User: The target is a PAS domain-containing protein from Alphaproteobacteria: MKTAIFPVTKADILNPSLKNLFMLWDEKKAGNRYPNRKDFSFADFRPWLGFLIICSVNHETQEIYPDLVGTQVVAWDGEDMTHKIMHPTRPSNFPTKILQPFYATLENGQPMMAVHTKPDIGGKLERLILPCAADDNLIDKMISAILPNPPMADFLKTNSLLHLMS

The starting design is an 89-residue minibinder: MSLEDYLKMLDELLEEAEKELENVPIPDALPYALEIVIFFFGMNRETIRDLSGEAAEKEMKELVEEAKEFVEKVVKVAIELYEKKLASQ

The predicted pose of the binder on its target:
Amino acid sequence: MKTAIFPVTKADILNPSLKNLFMLWDEKKAGNRYPNRKDFSFADFRPWLGFLIICSVNHETQEIYPDLVGTQVVAWDGEDMTHKIMHPTRPSNFPTKILQPFYATLENGQPMMAVHTKPDIGGKLERLILPCAADDNLIDKMISAILPNPPMADFLKTNSLLHLMS
Amino acid sequence: MSLEDYLKMLDELLEEAEKELENVPIPDALPYALEIVIFFFGMNRETIRDLSGEAAEKEMKELVEEAKEFVEKVVKVAIELYEKKLASQ
């Protein structure tokens, strides 16, 4: 699996569902540099349910905690990272290609895309990572979704990643 | 976030979860209920992490009991809607 990581604006995002997530993030921002993660409701996240990661950031230890990991994310990543801690230099259970995009987002302080080339689906997986802050410029959360490109079916209509395991 | 704010958020989540399950196609009802439960535990985990210290420890029992009730309701609603949809075919 090859991975490319780069910053994005709304115009750079071609997948309509990921573009909608970016637009929601931008709307919640409400003129601040970052939105507060707590301003997003269940209803806001509904279209991406199963494909989300929501992380907490500890700046003292440089650790990232994946508080929520949807089942389709687990199928794409090949491991359930719930309760597992990311660290920039210590060995972790996270594959480096999954960990790097989150730290790139913290370092760049802006929305990032990670594109994973995955032969099993005849295309690419696109991971959007969006920084959030409860207070000013200190990123304390990240919202991420991962979707195929080209799109498969409606991602709630297909729990299809389990079918790809065969 | 205070415990009162958290409990209000839980009530809103339960209401929204019930609405969403009513609109889910039959083959997806139970898998979708699973995603709702996972989302709920993710939000619960995030909230406990944000509370940290003695406040989190004191309130954890109430949060656990509310989480149990939420899971029971979501699973019950999903099963009932599944059975209702099958009976109407």

Where do they meet?

Reply: Mostly along the binder's second helix. Its Phe39 sits in a hydrophobic patch of target Phe42, Phe45, Leu49 and Leu68, and its Glu35 hydrogen-bonds to target Thr71. Further along, binder Arg45, Glu46, Arg49 and Asp50 meet a charged area formed by target Arg37, Lys38, Asp67 and Lys141. All structures and binding outcomes here are computed, not measured.

User: Does a mutant with Phe39→Leu and Asp50→Glu gain binding?

Reply: No, it is predicted to lose binding. No reliable pose emerges. Leucine may underfill the hydrophobic patch, or the longer glutamate may suit target Lys38 and Lys141 less well; the two effects can't be separated.

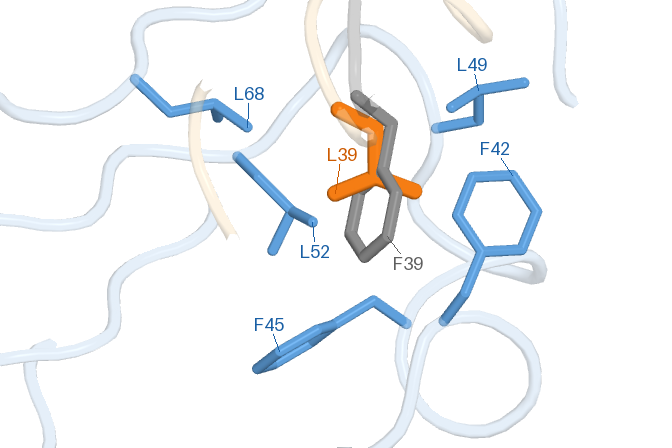
Phe39→Leu near target Phe42, Phe45, Leu49 and Leu68, with the old side chain gray, the new one orange and target residues blue. Throughout, dashed lines are the polar contacts of just the one model drawn; some don't hold up in repeat predictions, and the text doesn't count them.

User: Is binding increased, decreased or unchanged by Glu35→Arg with Ile36→Phe?

Reply: Sharply decreased, in the prediction. The mutant has no dependable placement. Arginine reverses the charge beside target Thr71, while phenylalanine adds bulk where isoleucine touched target Phe42. Either could disturb the fit.

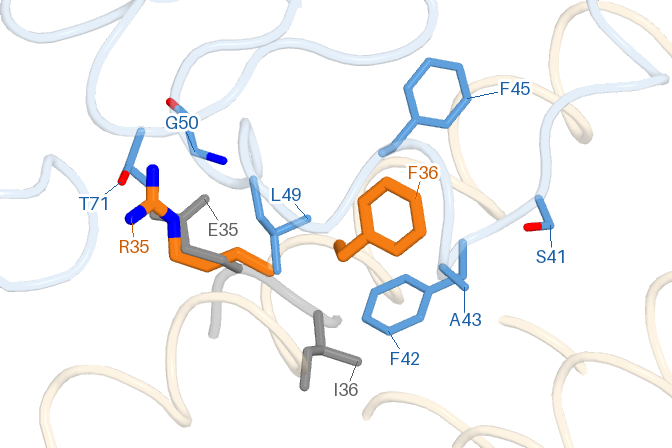
Glu35→Arg and Ile36→Phe, overlaid on the earlier pose near target Phe42, Leu49, Gly50 and Thr71.

User: Is Leu7→Ile predicted to strengthen or weaken binding?

Reply: To strengthen it, making this the best design so far. Neither side chain at this first-helix position holds a target contact, and binder Arg45 stops touching target His83, so the contacts don't explain the gain.

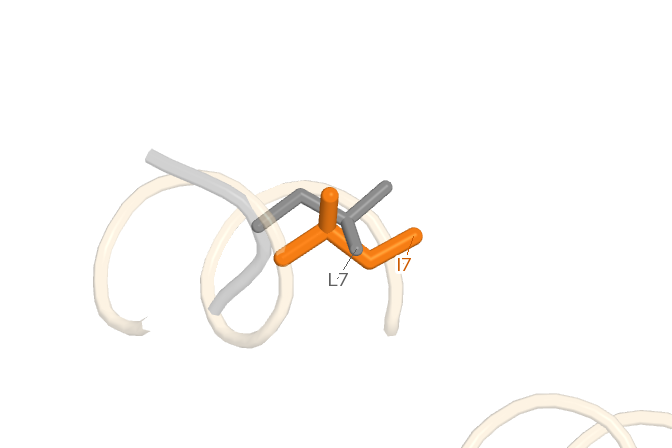
Leu7→Ile, with no target residue close enough to draw.

User: Would adding Tyr32→Phe, Glu57→Leu and Lys85→Ala beat that design?

Reply: Probably not; it is predicted to fall short. Phe32, in the second helix, keeps tyrosine's contact with target Leu49 and adds target Arg46. The other two positions lie in the third helix without lasting target contacts. Binder Asp50 loses its salt bridge to target Lys38, which may contribute, but no one swap can be blamed.

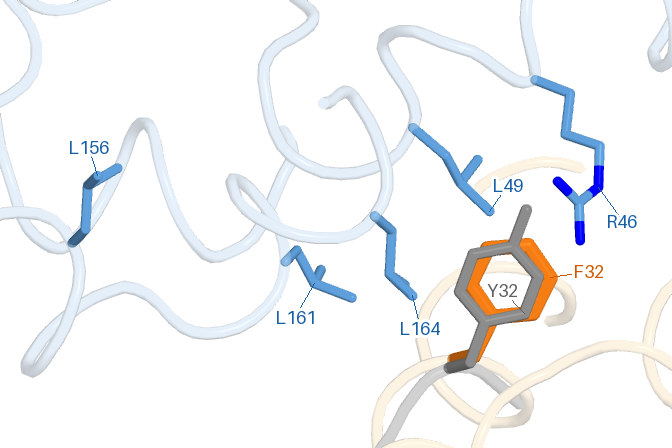
Tyr32→Phe near target Arg46 and Leu49.

User: Is Arg49→Ile neutral for binding?

Reply: No, it is predicted to be detrimental. Arginine lies against target Tyr65 and forms a salt bridge with target Asp67; isoleucine does neither. Binder Arg45 takes up both contacts, apparently without compensating, and binder Glu46 loses its bridge to target Arg37.

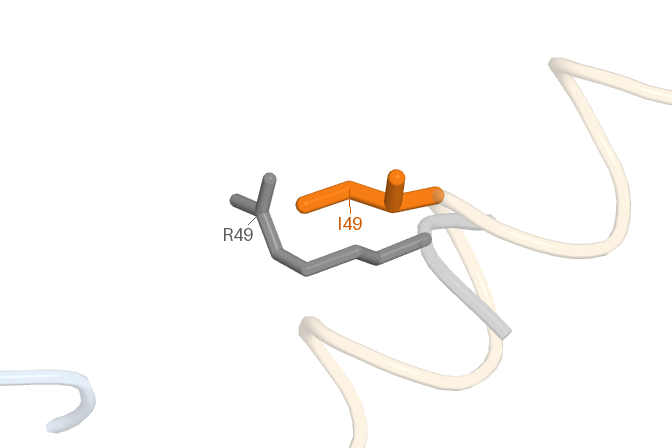
Arg49→Ile, with the old binder overlaid on the new pose and no target residue close enough to draw.

User: How about Arg49→His: positive, negative or null for affinity?

Reply: Negative, the prediction suggests. The pose becomes uncertain. Histidine is shorter and mostly uncharged, so, as with isoleucine, the likely problem is losing a positive charge that reaches target Asp67.

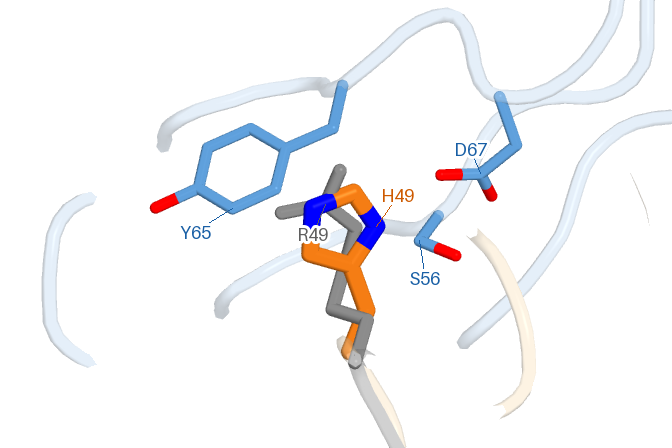
Arg49→His near target Ser56, Tyr65 and Asp67.

User: Should Glu35→Asn count as a gain-of-binding mutant?

Reply: No, a large loss is predicted. No trustworthy pose is found. Glutamate rests on target Leu49 and Gly50 while hydrogen-bonding to target Thr71. Asparagine can hydrogen-bond too, so length, negative charge or both probably matter, which also fits the earlier arginine mutant.

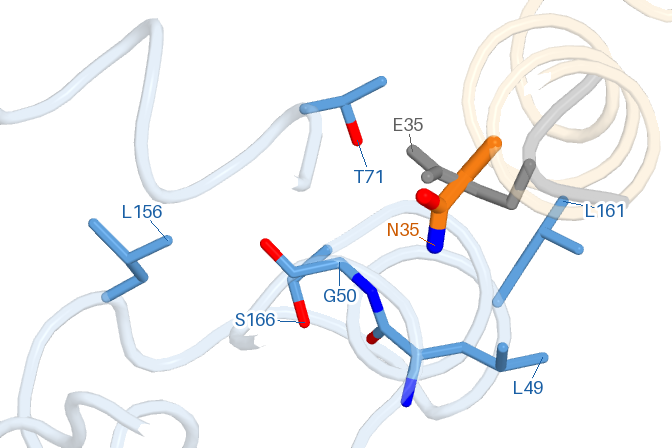
Glu35→Asn near target Leu49, Gly50 and Thr71.

User: How would you classify the effect of Tyr32→Phe, Phe70→Glu and Ala87→Glu together?

Reply: Predicted binding is increased, and all three carry forward. The binder shifts, and Phe32 touches target Met165 as well as Leu49, hydrophobic neighbors that suit a ring without a hydroxyl. Binder Met43 gains contact with target Phe45, while the new third-helix glutamates have no stable target partner. Tyr32→Phe also appeared in a losing mutant, so it can't take the credit alone.

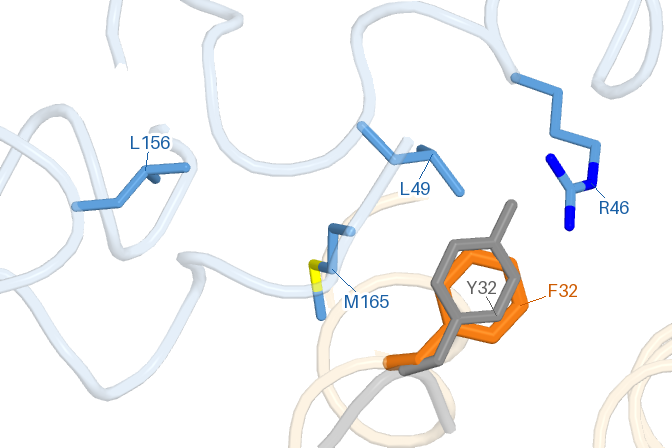
Tyr32→Phe near target Arg46, Leu49 and Met165.

User: Does Glu20→Ala strengthen or weaken binding?

Reply: Neither; predicted binding stays about the same, and Glu20 is kept. This first-helix position gives up a salt bridge with target Arg46. In a shifted pose, alanine meets target Leu164 and Met165, and binder Val24 reaches target Leu161. The new hydrophobic contacts plausibly offset the lost bridge.

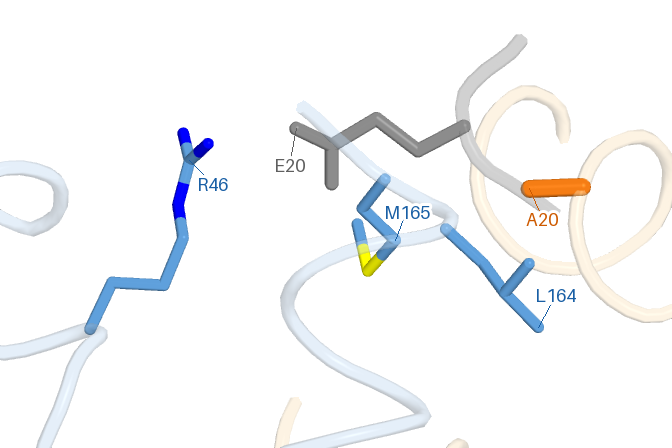
Glu20→Ala near target Arg46, Leu164 and Met165.

User: If Glu18→Lys were built, would it beat the best design so far?

Reply: Most likely, yes, by the prediction, so it carries forward. Neither residue at this first-helix position engages the target, but the pose moves. Binder Asp11 now hydrogen-bonds to target His83 and binder Leu34 touches target Thr71, while binder Phe32 leaves target Leu49. The charge reversal presumably acts indirectly.

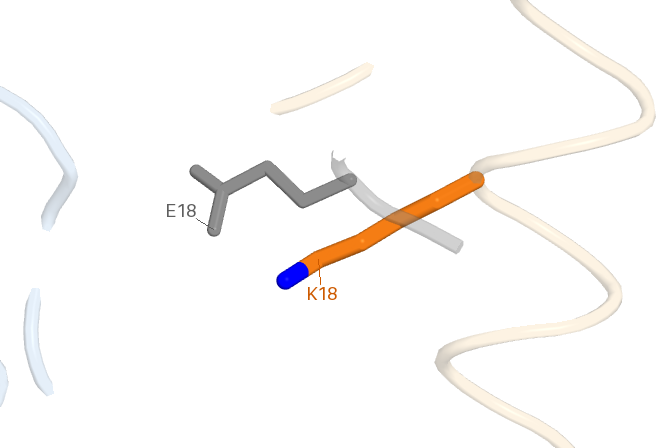
Glu18→Lys, with the old binder overlaid on the new pose and no target residue close enough to draw.

User: Is the combination of Gly42→Leu, Thr47→Glu and Arg49→Gln neutral?

Reply: No, it is expected to hurt binding. In the second helix, leucine presses on target Asp67, which glycine only grazed, and Glu47 just brushes target Lys38. Gln49 loses arginine's contacts with target Tyr65 and Asp67, and the shifted binder lets go of target His83. Losing arginine fits the earlier results, though the other swaps may contribute.

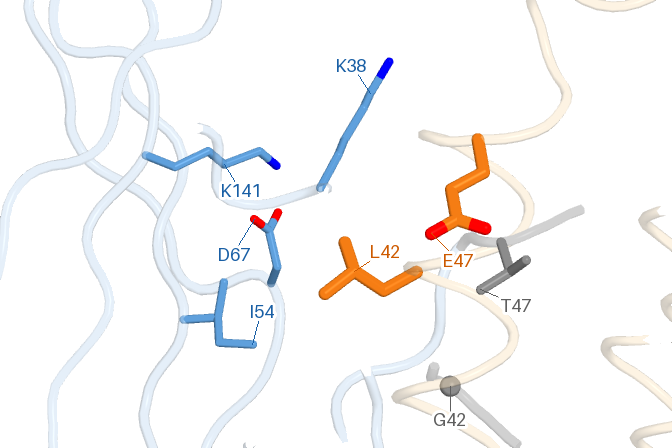
Gly42→Leu and Thr47→Glu near target Lys38, Asp67 and Lys141, with the old binder overlaid on the new pose.

User: How does Phe39→Leu with Glu46→Trp rate for affinity?

Reply: Strongly negative, as modelled. Leu39 touches the same hydrophobic patch as phenylalanine, and Trp46 adds contacts with target Phe45, Ile54 and Ile143. However, glutamate's salt bridge to target Arg37 disappears, as does binder Asp50's to target Lys38. The extra packing may not repay the lost charge pairs, or the smaller Leu39 may be costly.

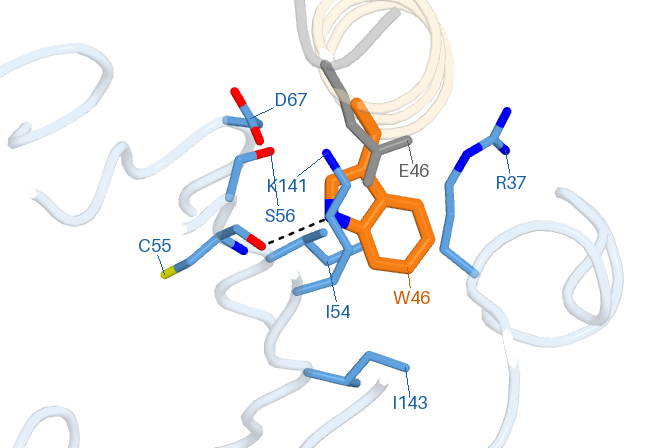
Glu46→Trp near target Arg37, Ile54, Asp67, Lys141 and Ile143.

User: Do Ala33→Val, Glu57→Leu and Leu81→Asp together gain binding?

Reply: No, they lose a great deal of predicted binding. Positions 33 and 57 have no persistent target contact before or after. Third-helix Leu81 skimmed target Met165, which aspartate doesn't, and binder Phe32 loses Met165 too. A charge may be unwelcome near these hydrophobic groups, but the contacts hardly explain so large a drop.

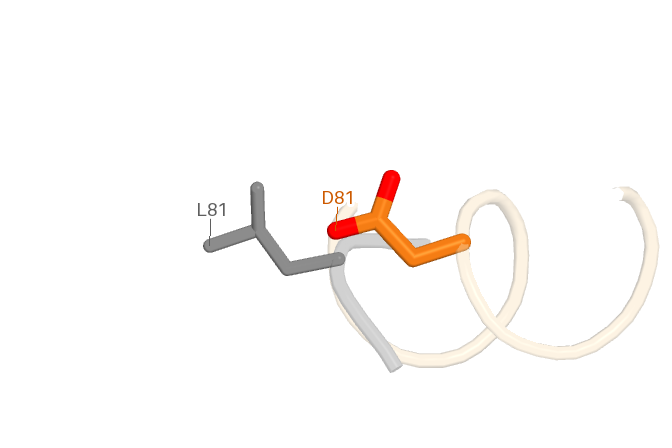
Leu81→Asp, with the old binder overlaid on the new pose and no target residue close enough to draw.

User: With Asp11→Glu, Ile38→Gln and Met43→Trp, does binding rise, fall or hold?

Reply: It is predicted to fall steeply. The mutant can't be placed with confidence. Glutamate lengthens the side chain bonded to target His83, glutamine puts a polar group near target Leu68 and Val69, and tryptophan may crowd the spot where methionine meets target Ile54 and Leu68. Any of these could be responsible.

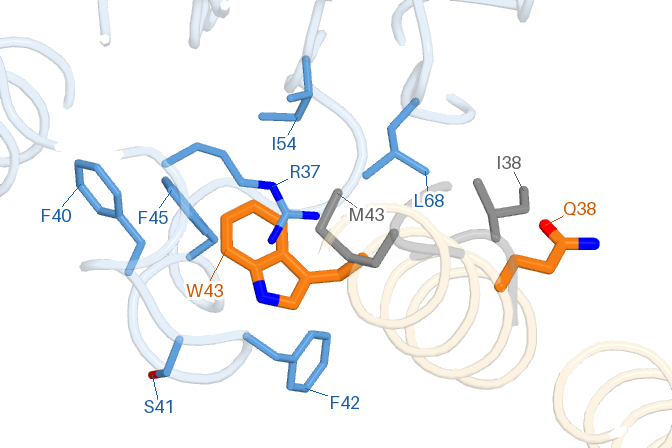
Met43→Trp and Ile38→Gln near target Phe42, Phe45, Ile54 and Leu68.

User: Would Ala55→Glu with Glu72→Lys strengthen or weaken binding?

Reply: They are predicted to strengthen it, and both are kept. Neither third-helix position holds a target contact before or after. Elsewhere, binder Leu81 gains contact with target Phe42, and binder Glu46 no longer has its charge close to target Asp67. Both changes could help, though how the swaps produce them is unclear.

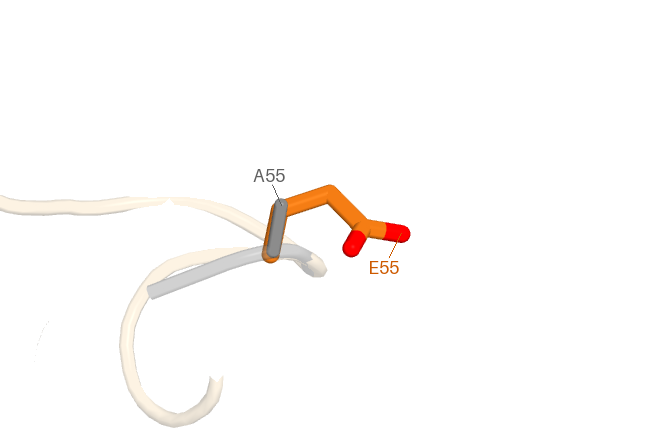
Ala55→Glu, with no target residue close enough to draw.

User: Which design is best overall?

Reply: That one, with a confidently modelled interface and far better predicted binding than the start. It carries Leu7→Ile, Glu18→Lys, Tyr32→Phe, Ala55→Glu, Phe70→Glu, Glu72→Lys and Ala87→Glu: MSLEDYIKMLDELLEEAKKELENVPIPDALPFALEIVIFFFGMNRETIRDLSGEEAEKEMKELVEEAKEEVKKVVKVAIELYEKKLESQ

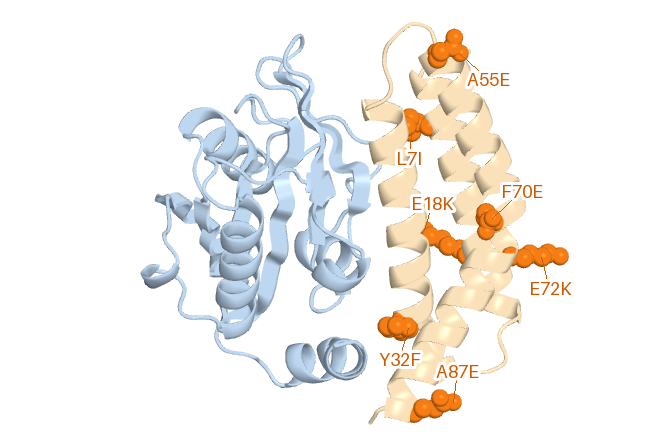
The whole final complex, with the target pale blue, the binder pale orange and side chains that differ from the start as orange spheres.

User: What does this target want from a binder?

Reply: The predictions favor a second helix with hydrophobic groups along one stretch and matched charges along the next. The best-supported choices are binder Glu35, long and acidic, hydrogen-bonding to target Gly50 and Thr71, and binder Arg49, long and positive, pairing with target Asp67 beside Tyr65.

They also favor an aromatic binder Phe39 in the patch of target Phe42, Phe45, Leu49 and Leu68, and acidic binder Glu46 and Asp50 facing target Arg37, Lys38 and Lys141, although these positions were only changed alongside others. Around that core, binder Phe32 covers target Leu161 and Met165, binder Leu81 meets target Phe42, and binder Asp11 bonds to target His83.

The predictions disfavor shortening or neutralizing binder positions 35 and 49 and, less certainly, putting bulky rings at 36, 43 or 46 or a charge at 81. The gains they favor come from leaving that core intact and changing residues at its edge or away from the target.